User: The target is a type II toxin-antitoxin system RelE/ParE family toxin.

Target sequence: MVVYKTRWFDRWSRKHGLQDLSLCNAVDEMMAGLYDADLGGGLFKKRIAREGQGKRSGFRTLIATNKGNRWIFVFGFPKNQRSNIDKDEQEALKRLASELLSYTDEDLEKAKLEDELIGVNCHEEN

Starting nanobody, numbered sequentially: EVQLQASGGGLVQAGGSLRLSCAASGSTFFELYWAWYRQSPGKERELVAKSYSPSGPYADSVKGRFTISNDAAKNTVDLQMNSLKPEDTAVYYCNAYLVLITGGRVRAQEVWGQGTQVTVSS

Advisor: The structures and binding effects are all predictions and may be mistaken.

User: What does A108M in the nanobody's CDR3 do?

Advisor: It ties with the starting design by the score, so that design remains the template. Alanine rests against the target's A92, and the longer methionine also reaches R95, with no evident benefit.

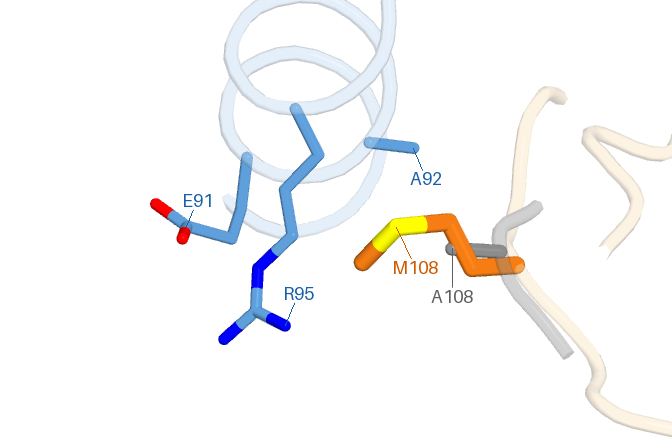
A108M near the target's E91, A92 and R95, with the old side chain gray, the new one orange and target residues blue. Each close-up shows one of several predicted models, with close polar atoms joined by dashes; a bond that most other predictions lack is treated as absent in the text.

User: How about its neighbor, R107H?

Advisor: The score is much the same, and the template stays. Either side chain only grazes the target's A92, so there seems little to lose. Elsewhere, the binder's A72 leaves the target's E114.

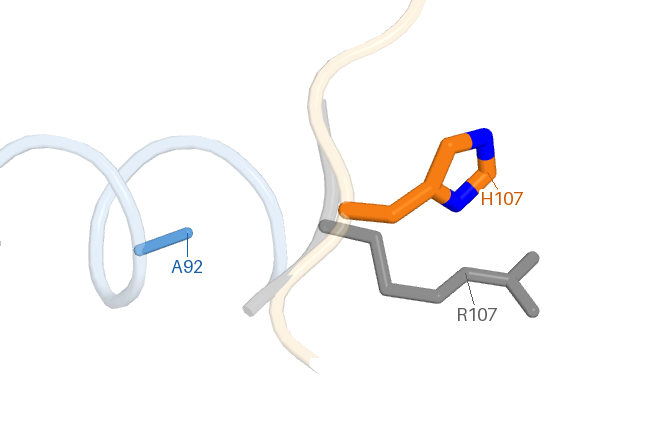
R107H beside the target's A92.

User: What if F29W in CDR1 is combined with V99L and G104R in CDR3?

Advisor: This mutant is far inferior by the score, has no reliably predicted placement, and is dropped. In the template, F29 brushes the target's R7, V99 lies against L96, and the G104 backbone hydrogen-bonds to R82. Arginine could disturb a turn that needs glycine's flexibility, but any of the changes might be responsible.

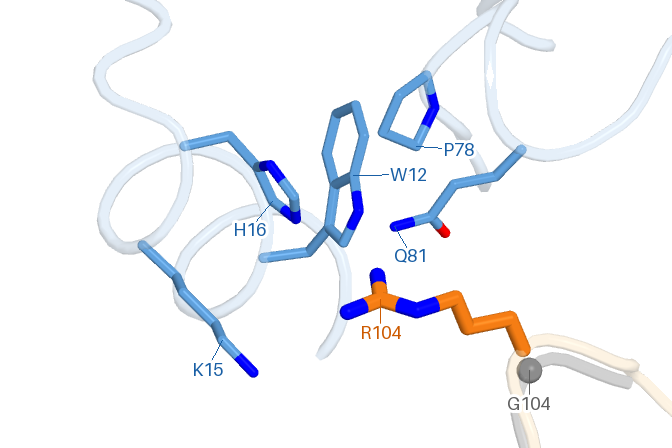
G104R with the target's W12, K15, H16, P78 and Q81.

User: And Y52H in CDR2?

Advisor: It is superior by the score and becomes the template. Tyrosine leans on the target's E99, whereas histidine makes no lasting contact, and the binder's A72 also loses touch with E116. Perhaps a bulky ring is awkward beside that acidic side chain, but the contacts do not explain the gain.

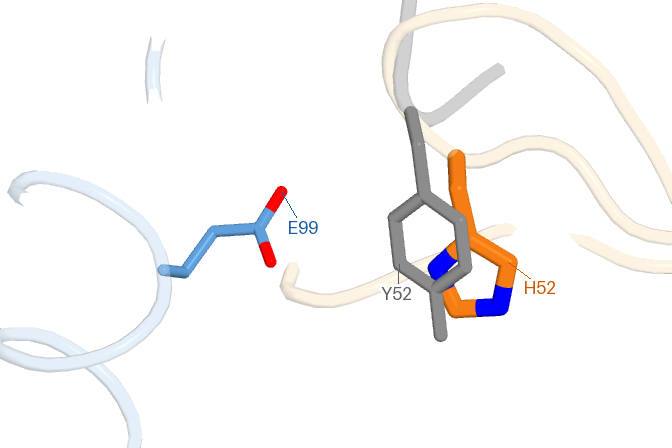
Y52H near the target's E99.

User: How does Y97I in CDR3 compare?

Advisor: It is level with the template by the score and is not kept. Tyrosine both hydrogen-bonds to the target's R95 and presses against it, while isoleucine hardly reaches it. That interaction appears dispensable.

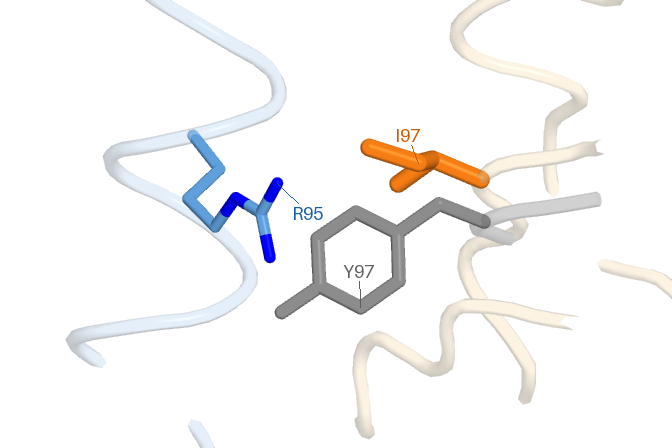
Y97I beside the target's R95.

User: What about R105Y in the same loop?

Advisor: The score hardly moves, so arginine stays. It forms a salt bridge with the target's E89 but sits close to the similarly positive R82. Tyrosine lies against both, and losing an attraction along with a repulsion may even out.

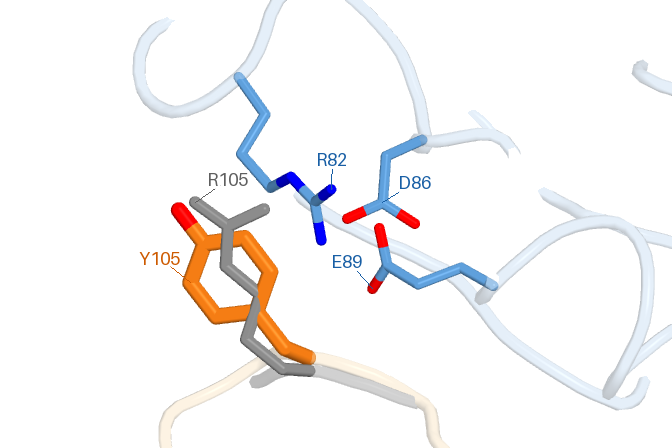
R105Y with the target's R82, D86 and E89.

User: What happens with I101L, also in CDR3?

Advisor: The mutant is inferior by the score, and isoleucine is retained. Both side chains touch the target's W8 and F75, so the contacts alone do not explain the drop. The two are the same size but branch differently, which suggests this aromatic patch is sensitive to shape.

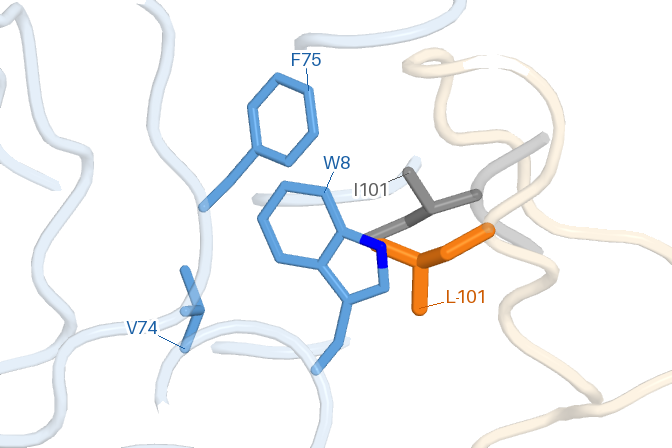
I101L with the target's W8, V74 and F75.

User: Suppose L32F in CDR1 comes with I101A and G104M.

Advisor: By the score that combination is far inferior, with no dependable model of the complex, and the template stands. L32 normally rests on the target's R95, L96 and E99, I101 on W8 and F75, and G104 bonds to R82 through its backbone. Alanine would cover less of the aromatic patch and methionine might strain the loop, but the effects cannot be separated.

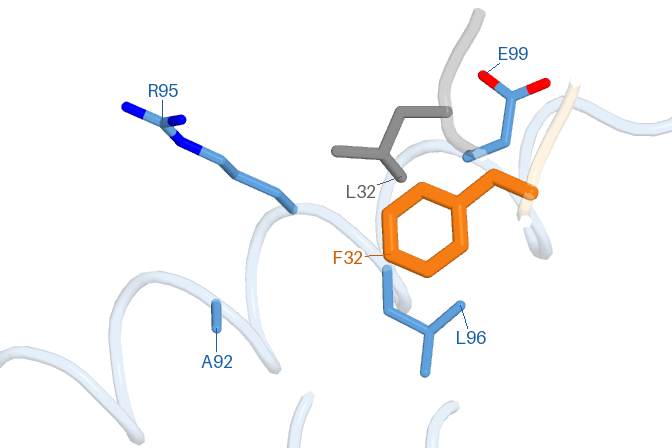
L32F with the target's A92, R95, L96 and E99.

User: What does R107K do?

Advisor: It makes no real difference to the score and is set aside. Lysine keeps the positive charge and, like arginine, just skims the target's A92. The binder's R105 gains packing against E89, to little effect.

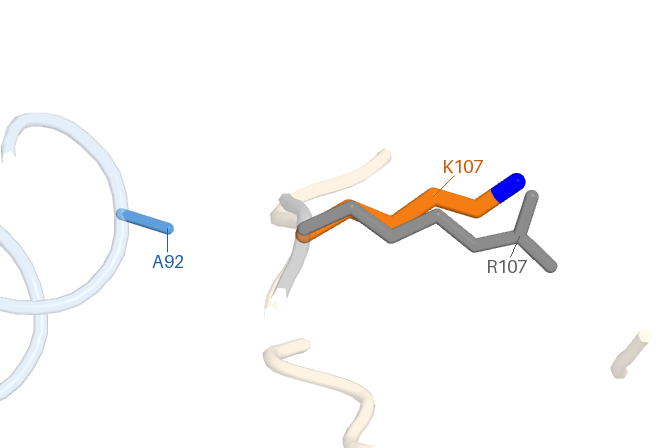
R107K beside the target's A92.

User: And V106K, next door?

Advisor: It is far inferior by the score and is discarded, with no trustworthy binding arrangement predicted. Valine nestles among the target's F75, E89 and L93, and its backbone hydrogen-bonds to E89. Despite the acidic residues nearby, a long, charged lysine probably fits poorly in this partly hydrophobic recess.

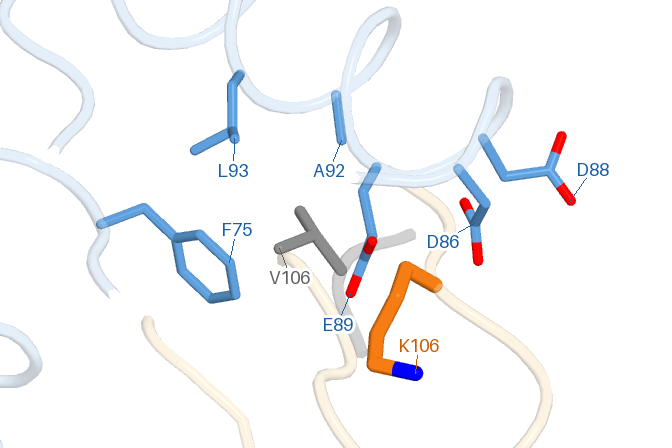
V106K with the target's F75, D86, D88, E89, A92 and L93.

User: How does A108Y fare?

Advisor: It is inferior by the score, so the template is unchanged. Tyrosine extends alanine's contact with the target's A92 to R95, as methionine does, but the nanobody shifts. Its E31 and K50 gain salt bridges to the target's R7 and E99, and its P54 meets K110, while its F30 loses L96, L100 and E116. The rigid ring may force a move that costs more in hydrophobic packing than the new contacts repay.

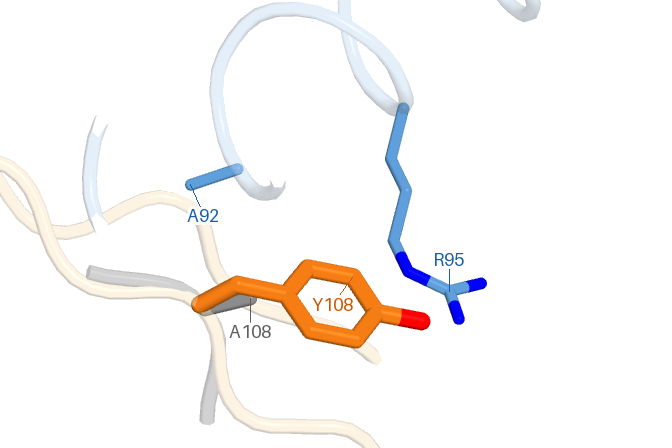
A108Y with the target's A92 and R95.

User: What about S53P in CDR2?

Advisor: The two are comparable by the score, and serine stays. Proline gives up serine's hydrogen bond to the target's D107 and only brushes that residue, while the binder's A72 regains contact with E116. The hydrogen bond seems unnecessary.

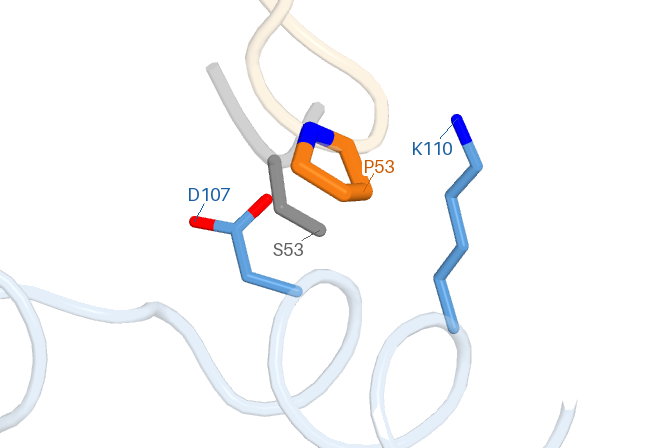
S53P near the target's D107 and K110, with the old binder overlaid on the new pose.

User: What comes of L32F, V106A and A108L together?

Advisor: This mutant is superior by the score, and all three changes enter the template. F32 covers the target's R95, L96 and E99, as leucine does. A106 loses valine's contact with F75 but still touches E89 and L93 and keeps the backbone bond to E89. L108 spreads beyond A92 to E91 and R95, whose side chains have hydrocarbon stretches that can suit leucine.

Elsewhere, the binder's T28 meets the target's W8, its R105 settles against E89, and its R107 forms a salt bridge with D86. The binder's F30 and Y97 lose their packing on E116 and R95, respectively. A smaller residue at 106 may let the loop sit differently, but no single change can take the credit.

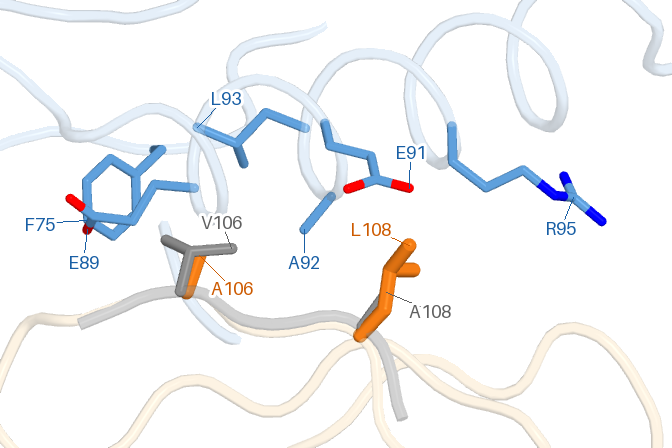
V106A and A108L with the target's F75, E89, E91, A92, L93 and R95.

User: Does P54F in CDR2 matter?

Advisor: Not appreciably by the score, so proline remains. Neither residue has a consistent contact with the target, and the added ring apparently finds nothing to bind.

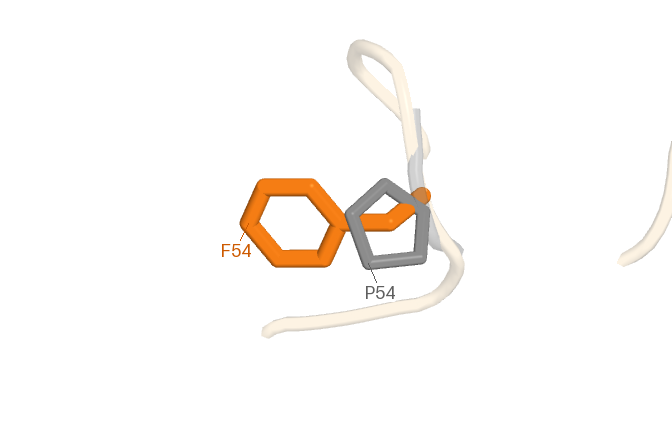
P54F, with no target residue close enough to draw.

User: How does I101F compare?

Advisor: By the score it is superior, and it becomes the template. Phenylalanine touches the same target residues as isoleucine, W8 and F75, but its broad, flat ring plausibly matches those aromatics better. The binder's A106 also trades packing on the target's E89 for F75, and its framework residue A72 gains a backbone hydrogen bond to R7.

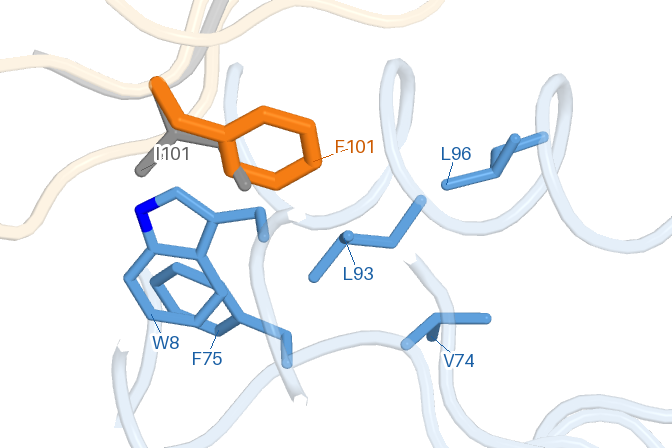
I101F with the target's W8, V74, F75, L93 and L96.

User: And G56T in CDR2?

Advisor: It is about equal by the score and is not carried forward. Neither glycine nor threonine holds a contact with the target, which fits the lack of effect.

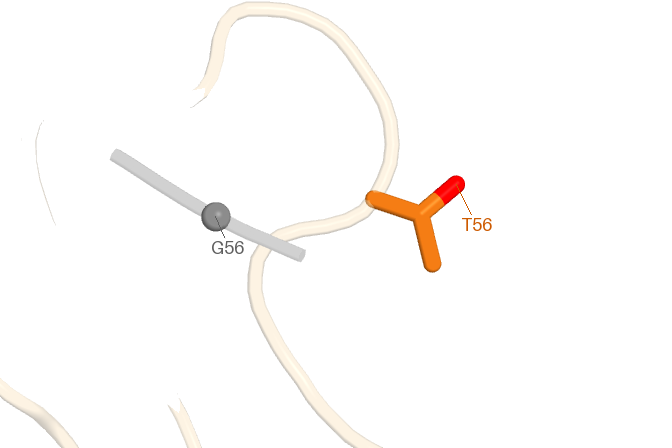
G56T, with the old binder overlaid on the new pose and no target residue close enough to draw.

User: What does F101L do?

Advisor: The result is far inferior by the score, so phenylalanine stays. Leucine still reaches the target's W8 and F75, but other contacts disappear: the hydrogen bond from the binder's T28 to R11, and the packing of its F30 on E99 and its V99 on A92. Leucine trails both isoleucine and phenylalanine here, suggesting that a close fit at this spot steadies the wider interface.

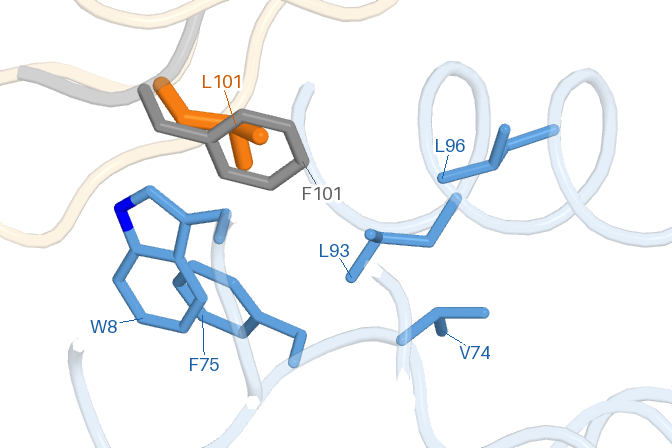
F101L with the target's W8, V74, F75, L93 and L96.

User: What about F32S?

Advisor: It is far inferior to the template by the score and is not adopted. Phenylalanine spans the target's R95, L96 and E99, while the small, polar serine keeps no stable contact. The nanobody shifts: its F29 meets the target's R7, W8 and R11, but its T28 loses W8 and R11, and its F30 loses L96. A sizable hydrophobic side chain at 32 probably helps hold CDR1 in place.

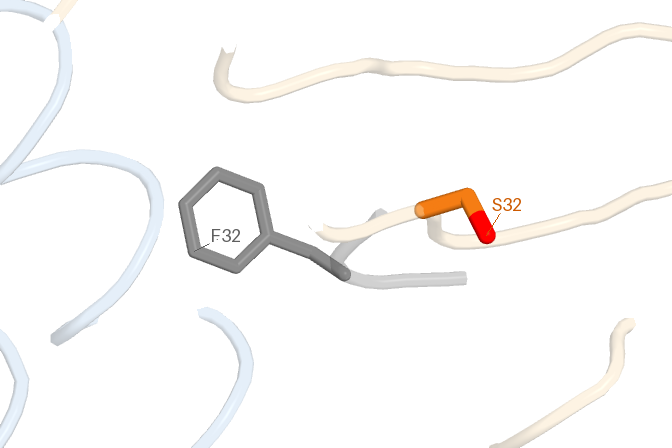
F32S, with the old binder overlaid on the new pose and no target residue close enough to draw.

User: Which design is best overall?

Advisor: The template carrying L32F, Y52H, I101F, V106A and A108L. It is far superior to the starting design by the score, and its interface is predicted with confidence.

Final sequence: EVQLQASGGGLVQAGGSLRLSCAASGSTFFEFYWAWYRQSPGKERELVAKSHSPSGPYADSVKGRFTISNDAAKNTVDLQMNSLKPEDTAVYYCNAYLVLFTGGRARLQEVWGQGTQVTVSS

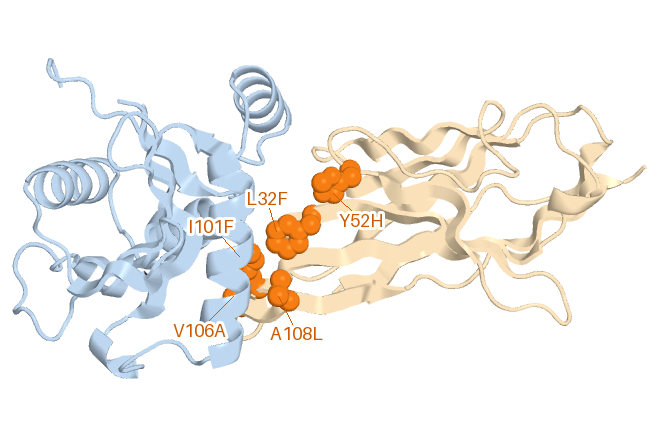
The whole final complex, with the target pale blue, the binder pale orange and side chains that differ from the start as orange spheres.

User: What does this target want from a binder?

Advisor: The predictions favor well-fitted hydrophobic side chains on two patches. The target's W8 and F75 take phenylalanine at binder position 101 best among the residues tried. The target's helix bearing A92, R95, L96, E99 and L100 is covered by the binder's F30, F32, V99 and L108, and position 32 appears to need nonpolar bulk.

At binder position 106, the predictions favor a small nonpolar residue against the target's F75 and L93, with a backbone bond to E89. Alanine there and leucine at 108 are supported only in combination with F32. Keeping G104, whose backbone bonds to the target's R82, is prudent, although it is never replaced alone. Histidine is favored over tyrosine at 52 for unclear reasons, while the single changes at 53, 54, 56, 97, 105 and 107 matter little.

The choices to avoid are leucine at 101, serine at 32, lysine at 106 and tyrosine at 108. Predicted binding seems to depend more on the fit of the central hydrophobic contacts than on individual side-chain hydrogen bonds or salt bridges around them.